# Fitting a nanobody to a bacterial antidote protein

The surface this nanobody covers is a largely helical patch near the start of its target's chain, where hydrophobic side chains lie among positively charged ones. The target is the plasmid maintenance system antidote protein from Clostridiaceae.

Target sequence: MLKLDIFKLRLSQARACLSVEELATKAEIARISLSRILNGESNATPKTIGKLAKALDVDVTELLKDEE

Starting nanobody: QVQLVESGGGSVQAGGSLRLSCAASGKILSIIAAGWFRQAPGKEREGVAALVVIDGETYYADSVKGRFTVSLDNAKNTVYLQMNSLKPEDTALYYCAAVVRYRTSSGRLVPKYYWGQGTQVTVSA

A model of the two together, with the target as the first chain:
């Protein structure tokens, strides 16, 4: 199961110089959905993680929690 | 070439405080975001704190809220993690990560994401 690391996501968002609204638009997801994910209120689906990675121009693995 | 070097780790008794530093070396213009991550033996590496300069926002894991403070001194290109009221469960290898801007040889400003090598924090009961 893919686990999104919210802290890595925030750092990648900063690298891309995108606001939350701009990231949501570029990733083609609702702003409220992205806000809930960033606040830890909902989990991102694998599809949503892929959209975020594409919008941030990073490999999906750069947004995931490290495994043991 | 940019390197992140953590320091300030060590051993402390529960209830104590430590301040970790993460200095960016090399020719950089600024740090625009930074984060601290930790990995305890046998566990996944987890995000602990992050600071995003553009927004002025800081973010903390629930397990450290109210005890840890992330900050940045851009004049020194150094990120800090002030850890107060330390608990044995805070024992881990602590890593910094930062997004830095630097000017390429062609004059472009590029942001890049870097990781440090980690510094050990041990909290005894």
């Amino acid at each position: 199961m893919l686990k999104l690391d919210i802290f890595k996501l925030r750092l990648s968002q900063a690298r891309a110089c995108l606001s939350v609204e701009e990231l949501a638009t570029k990733a083609e997801i609702a702003r409220i959905s992205l806000s809930r994910i960033l606040n830890g209120e909902s989990n991102a689906t694998p599809k949503t993680i892929g959209k975020l990675a594409k919008a941030l121009d990073v490999d999906v693995t750069e947004l995931l929690k490290d495994e043991e | 070439q940019v390197q992140l070097v953590e320091s300030g780790g060590g051993s402390v008794q529960a209830g104590g405080s430590l301040r970790l530093s993460c200095a960016a070396s090399g020719k950089i213009l600024s740090i625009i975001a930074a984060g601290w991550f930790r990995q305890a033996p046998g566990k996944e590496r987890e995000g602990v704190a992050a600071l995003v300069v553009i927004d002025g926002e800081t973010y903390y894991a629930d397990s450290v809220k109210g005890r840890f403070t992330v900050s940045l001194d851009n004049a020194k290109n150094t990120v800090y993690l002030q850890m107060n009221s330390l608990k044995p469960e805070d024992t881990a290898l602590y890593y910094c990560a930062a997004v830095v801007r630097y000017r390429t040889s062609s004059g472009r400003l590029v942001p890049k994401y870097y990781w440090g090598q980690g510094t050990q924090v041990t909290v005894s009961a």

Residues are numbered sequentially along each chain, not by an antibody scheme. Every structure and binding outcome here is a prediction, with no laboratory measurement behind it.

At the outset, the binder's F37, A50 and A61 meet target F7, while its F37, V99 and Y113 meet target L11. Each candidate carries a mutation in the binder and is compared with the parent sequence, meaning the best design so far.

## 1. G35N in CDR1

Binder G35 only grazes target L11. What happens when it gains asparagine's amide side chain?

Predicted binding stays about the same, and the parent sequence is kept. N35 lies against target F7 and L11 and hydrogen-bonds to the F7 backbone, while CDR2 gains contacts with target R10 and C17. The cost of fitting a polar group here may cancel those gains.

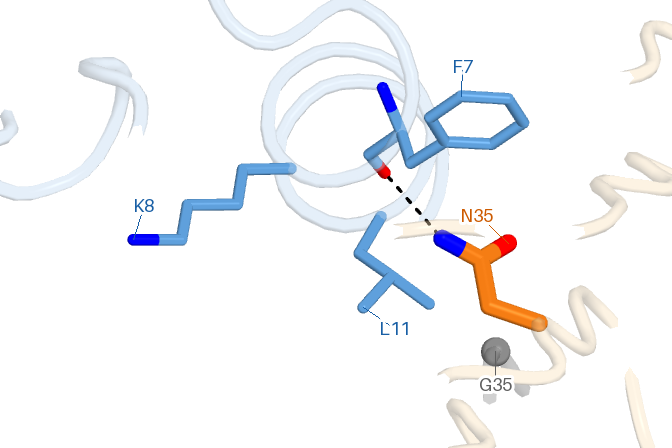
G35N beside target F7, K8 and L11, with the old side chain in gray, the new one in orange and target residues in blue. Throughout, dashed lines are the polar contacts of just the one model drawn; only those that persist from model to model count as bonds in the text.

## 2. Y59Q in CDR2

Binder Y59 rests against target R10 and hydrogen-bonds to it. How does a slimmer, more flexible glutamine compare?

The mutation is predicted to improve binding and joins the parent sequence. Q59 keeps both interactions with R10, touches target F7 and hydrogen-bonds to the backbone of target L38. Binder V52 and D55 also engage R10. Flexibility probably lets the amide reach partners that a rigid ring cannot.

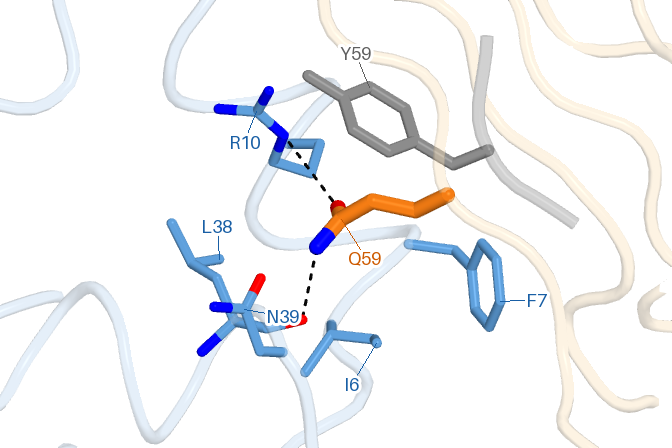
Y59Q with target I6, F7, R10, L38 and N39.

## 3. A33G in CDR1

Binder A33 makes only glancing contact with target L11 and A14. Does removing its methyl group matter?

By the model, this candidate is far more likely to bind, and it becomes the parent sequence. G33 itself still hardly meets the target. However, binder A50 now touches target R10 and binder V52 reaches target Q13 and A14, although binder D55 loses its salt bridge to R10. Extra room or backbone freedom may let CDR2 settle against the helix.

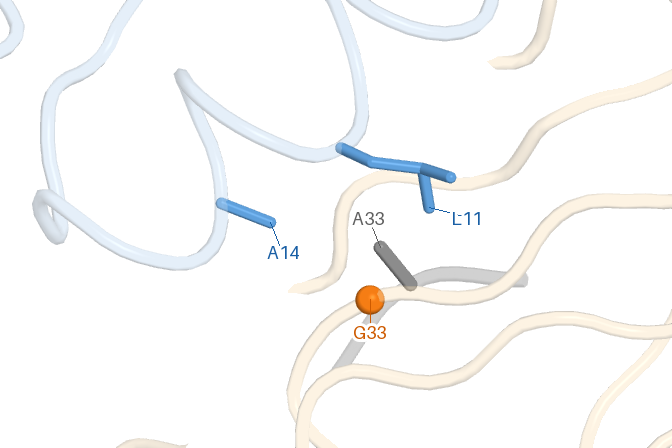
A33G with target L11 and A14.

## 4. E57D in CDR2

Binder E57 forms a salt bridge with target R10. What follows from shortening the acid by one carbon?

Expected affinity is essentially unchanged, so E57 stays. D57 makes the same salt bridge, which suggests that the long, flexible arginine can accommodate either reach.

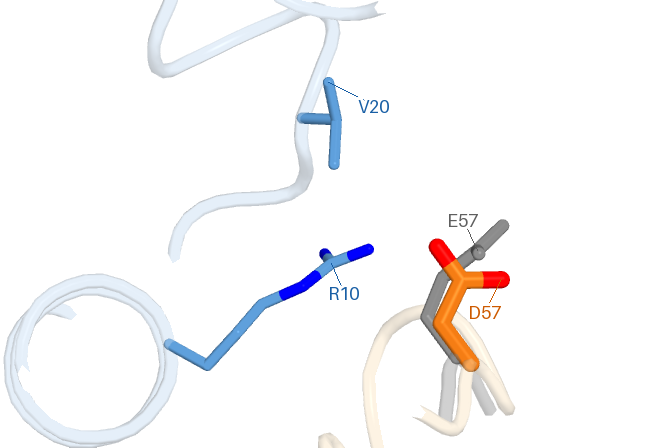
E57D with target R10 and V20.

## 5. V52R in CDR2

Binder V52 sits against target R10, Q13 and A14. How does a long, positively charged arginine fare there?

It is predicted to impair binding severely and is discarded. The model finds no reliable placement for the binder, so there are no new contacts to interpret. Crowding and repulsion from target R10 are plausible causes.

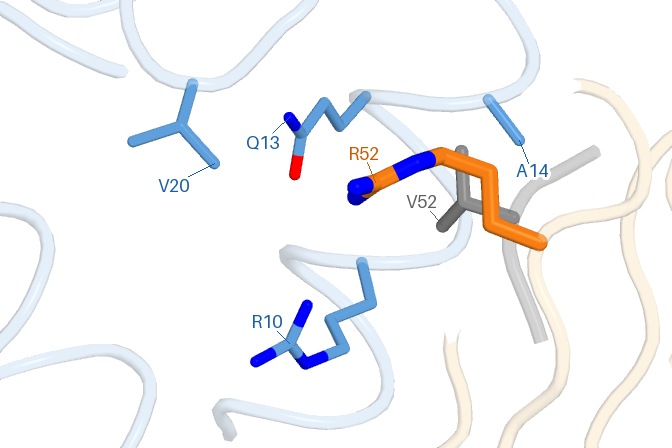
V52R with target R10, Q13, A14 and V20.

## 6. A97S in CDR3

Binder A97 just brushes target L11. What does adding a hydroxyl group do?

The candidate is about as likely to bind as the parent sequence, by the model, and is not adopted. S97 has the same faint contact with L11. So small a change apparently disturbs little.

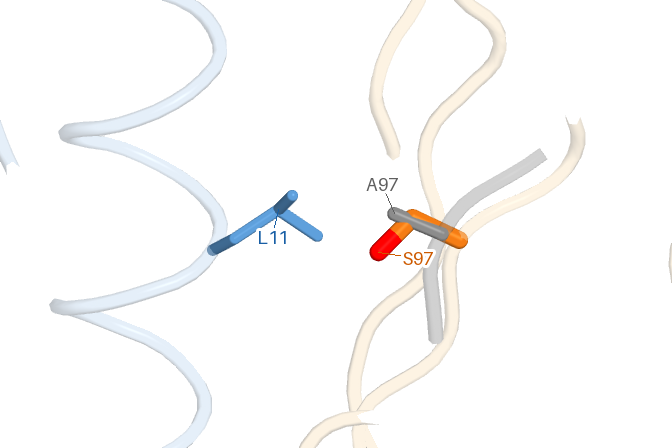
A97S with target L11.

## 7. A50W in CDR2

Binder A50 touches target R10. What comes of replacing its methyl group with tryptophan's broad rings?

A large drop in affinity is expected, and A50 remains. W50 contacts target F7, R10 and L11, but the binder loses contacts from its F37 to target K8 and its V52 to target A14. The salt bridge from binder R45 to target D66 also disappears. The rings probably wedge the surfaces apart, gaining local contact at the expense of overall fit.

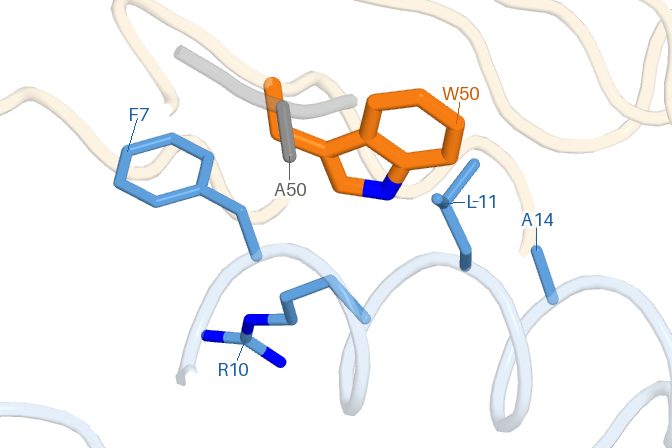
A50W with target F7, R10, L11 and A14.

## 8. D55N in CDR2

Binder D55 lies against target S19 and hydrogen-bonds to target Q13 and the V20 backbone. What if it keeps its shape but loses its charge?

The prediction hardly moves, and the parent sequence stands. N55 retains only a faint contact with S19, and binder V52 and I54 lose contact with target Q13 and C17, respectively. Binder E57 takes over the hydrogen bond to Q13, which may help compensate.

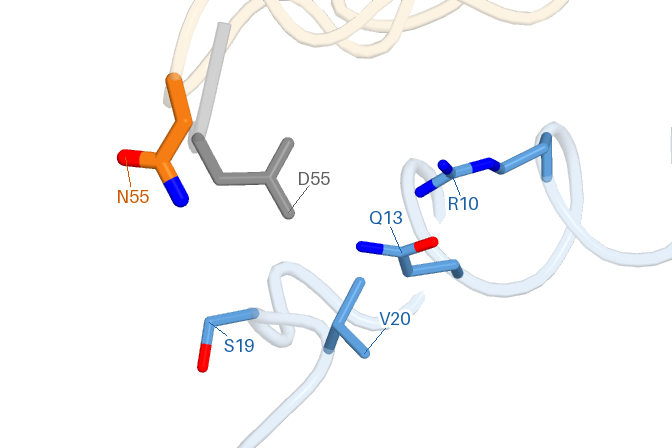
D55N with target R10, Q13, S19 and V20.

## 9. A50E in CDR2

The small binder residue A50 adjoins the positively charged target R10. How does glutamate do in its place?

The model makes this candidate much less likely to bind, so it is set aside. E50 presses against target F7 and R10 without forming a salt bridge. Binder D55 pairs with R10 but loses its contacts with target Q13 and S19. Taken with the tryptophan result, this suggests a site too tight for large side chains, and burying an unpaired charge could add to the cost.

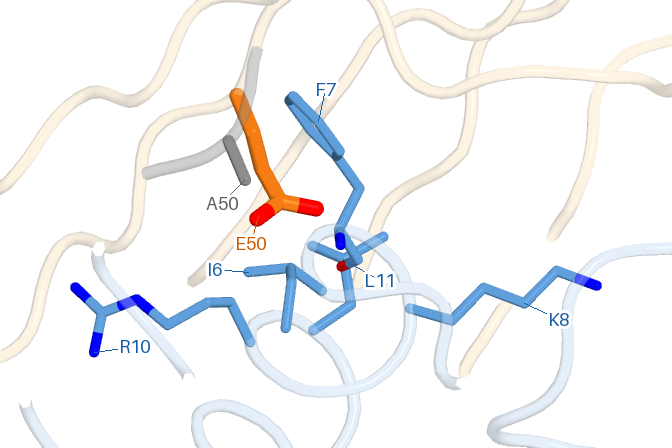
A50E with target I6, F7, K8, R10 and L11.

## 10. Y113E in CDR3

Binder Y113 leans on target L11 and R15. What is the effect of trading its ring for an acid?

This mutation is expected to enhance affinity and is carried forward. E113 keeps the L11 contact and forms a salt bridge with R15, the likely source of the gain. Elsewhere, binder D55 regains its salt bridge to target R10, while binder R45 loses its own to target D66 and binder E44 approaches that like-charged residue. Glutamate seems to suit this spot, with its carbons against leucine and its tip beside arginine.

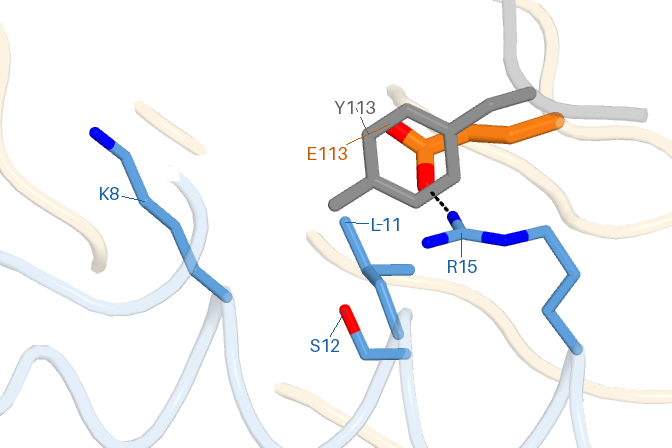
Y113E with target K8, L11, S12 and R15.

## 11. L51R in CDR2

Binder L51 has only marginal contact with target R10. What does arginine do at this position?

Binding is predicted to be much as before, and L51 is retained. R51 is equally remote from R10, though binder A50 gains contact with target F7. Unlike its neighbor at 52, this side chain probably points away from the interface.

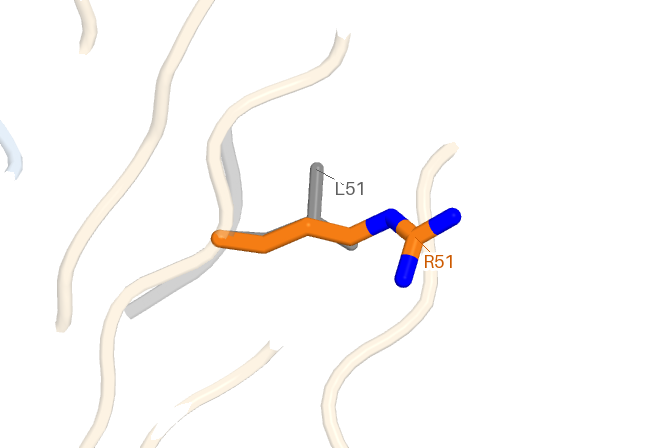
L51R, with no target residue close enough to be drawn.

## 12. I54F in CDR2

Binder I54 rests on target L18 and S19, in a loop. How does an aromatic ring compare?

No real change in affinity is expected, and the parent sequence carries on. F54 meets target C17 instead, and binder A50 picks up target F7. Exchanging one loop contact for another appears to be an even trade.

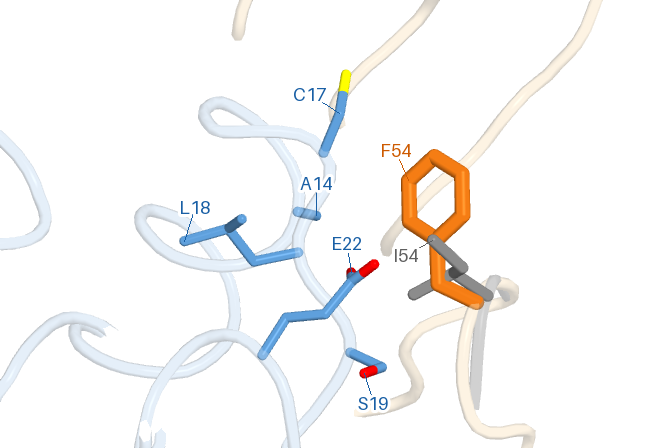
I54F with target A14, C17, L18, S19 and E22.

## 13. L51I in CDR2

Binder L51 lies at the very edge of contact with target R10. Does moving its branch point, as isoleucine does, make a difference?

The model sees little to choose between them, so leucine stays. I51 scarcely reaches R10 either, again suggesting that this side chain contributes little to the interface.

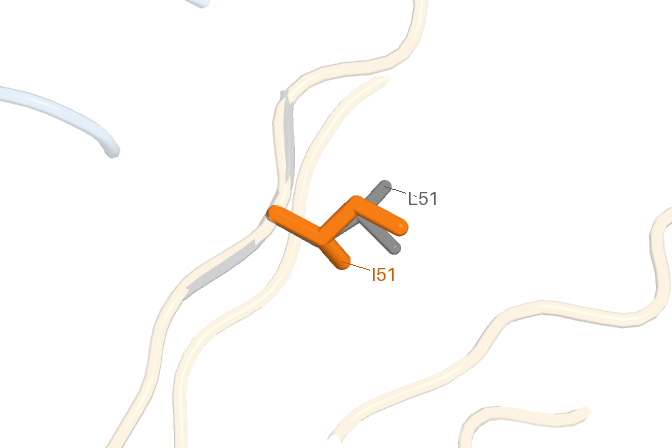
L51I, with no target residue close enough to be drawn.

## 14. G35N in CDR1

Binder G35 still only skims target L11, but the parent sequence now carries A33G+Y59Q+Y113E. What does asparagine do in this setting?

This time it is predicted to impair binding, and glycine is kept. N35 again touches L11 and hydrogen-bonds to the target's F7 backbone. Binder A50 gains contact with F7, but binder A61 loses it, and binder E44 leaves target E67 and E68. The altered interface may have less room to absorb a side chain, so a neutral result need not transfer between backgrounds.

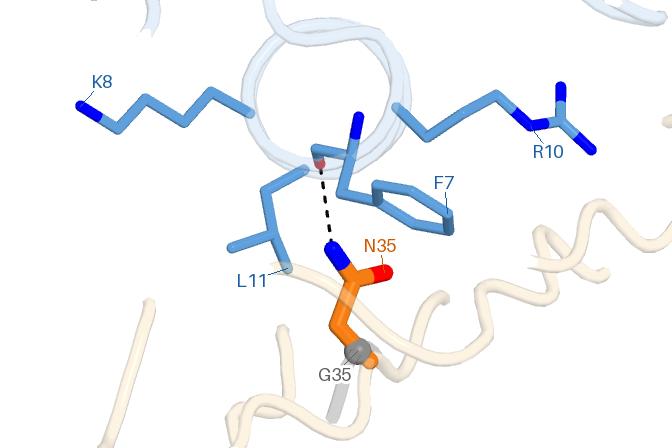
G35N with target F7, K8, R10 and L11.

## 15. A34P in CDR1

Binder A34 makes slight contact with target L11. What happens when proline constrains the backbone here?

The candidate is less likely to bind, by the model, and goes no further. P34 has no consistent target contact, and binder E44 moves away from the like charge of target D66. These changes do not explain the decline. Proline may distort the local backbone, since it cannot donate a backbone hydrogen bond.

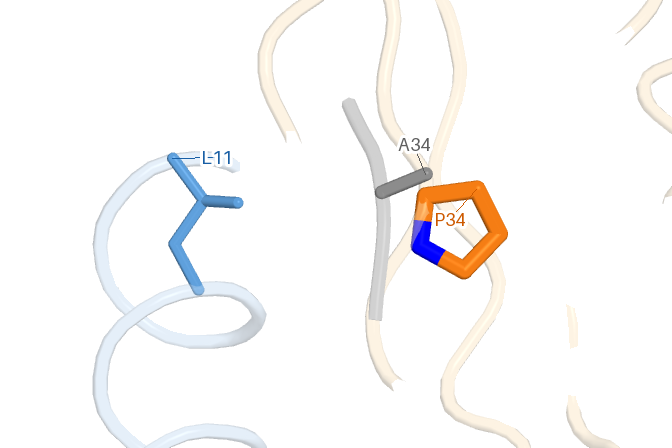
A34P with target L11.

## 16. G35Y in CDR1

Binder G35 has no side chain and hardly reaches target L11. How does tyrosine fare in that space?

It is expected to reduce affinity sharply, leaving the parent sequence in place. Y35 lies against target R10 and L11 and hydrogen-bonds to the R10 backbone. Other contacts appear, including a salt bridge from binder E57 to R10, but binder V52, D55 and E44 lose target A14, S19 and E67, respectively. As with asparagine in this background, added bulk probably shifts the binder's seating, here at greater cost.

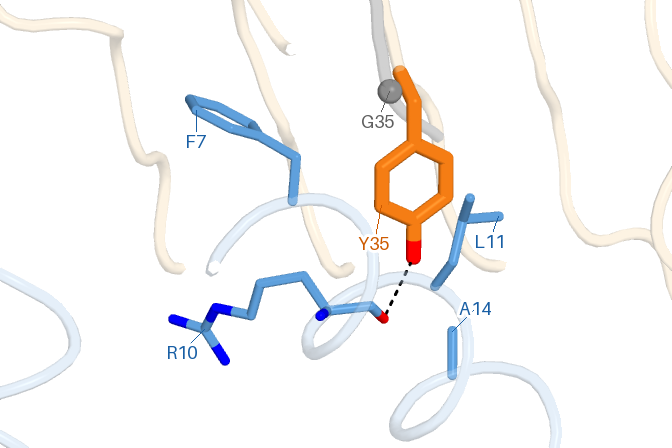
G35Y with target F7, R10, L11 and A14.

## 17. Q59L in CDR2

Binder Q59 now nestles against target I6, R10 and L38. What changes with a purely hydrophobic leucine?

Predicted binding is impaired, so Q59 remains. L59 touches target I6, F7 and N39 but not R10. Binder R45 regains its salt bridge to target D66, yet binder I54 and D55 lose target S19, and binder E57 loses a backbone hydrogen bond to R10. Tyrosine and glutamine both engage R10, suggesting that a polar tip helps here, preferably on a flexible side chain.

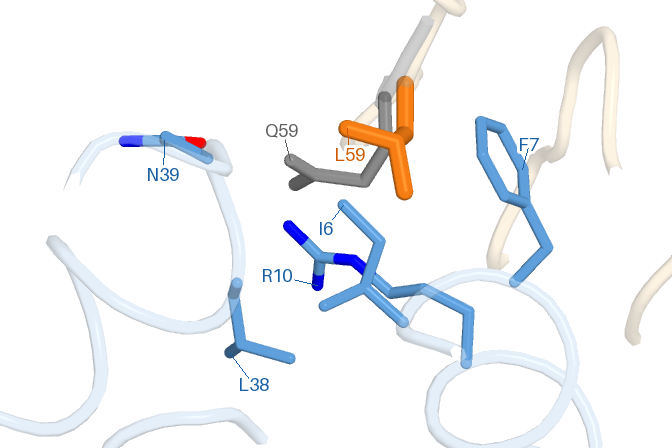
Q59L with target I6, F7, R10, L38 and N39.

## What this target wants from a binder

The best design carries A33G+Y59Q+Y113E. By the model, it is far more likely to bind than the starting nanobody, and its interface is predicted with confidence.

Final nanobody: QVQLVESGGGSVQAGGSLRLSCAASGKILSIIGAGWFRQAPGKEREGVAALVVIDGETQYADSVKGRFTVSLDNAKNTVYLQMNSLKPEDTALYYCAAVVRYRTSSGRLVPKEYWGQGTQVTVSA

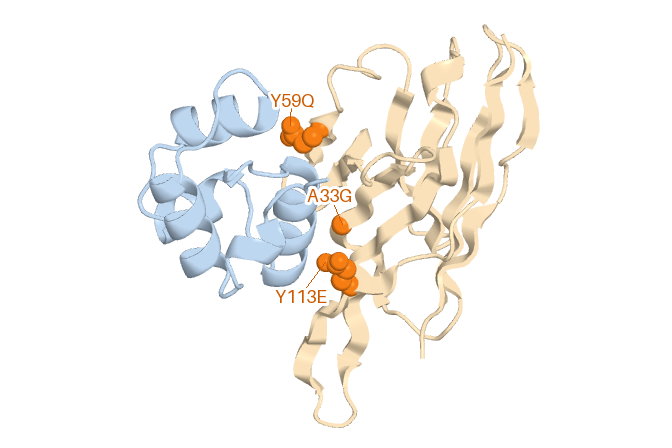
The whole final complex, with the target in pale blue, the binder in pale orange and the side chains that differ from the start as orange spheres.

The predictions favor a close, hydrophobic fit over target F7, L11 and A14, supplied by binder F37, V52, A61, A97 and V99. Of these, only positions 52 and 97 are varied here, so the case for the others rests on their contacts alone. Small residues suit the nearby binder positions, with glycine favored at 33 and 35 and alanine at 50.

Around the target's arginines, the predictions favor polar and acidic partners in particular places. Binder E113 pairs with target R15, and a flexible glutamine at binder 59 lies beside target R10. Binder D55 and E57 also engage R10, though asparagine at 55 or aspartate at 57 does about as well. Binder positions 51, 54 and 97 tolerate the substitutions tried.

The changes to avoid, according to the model, are larger side chains at binder 35 and 50, arginine at 52, proline at 34 and leucine at 59. An added contact or a nearby opposite charge is no guarantee of better predicted binding, because the rest of the interface must still fit.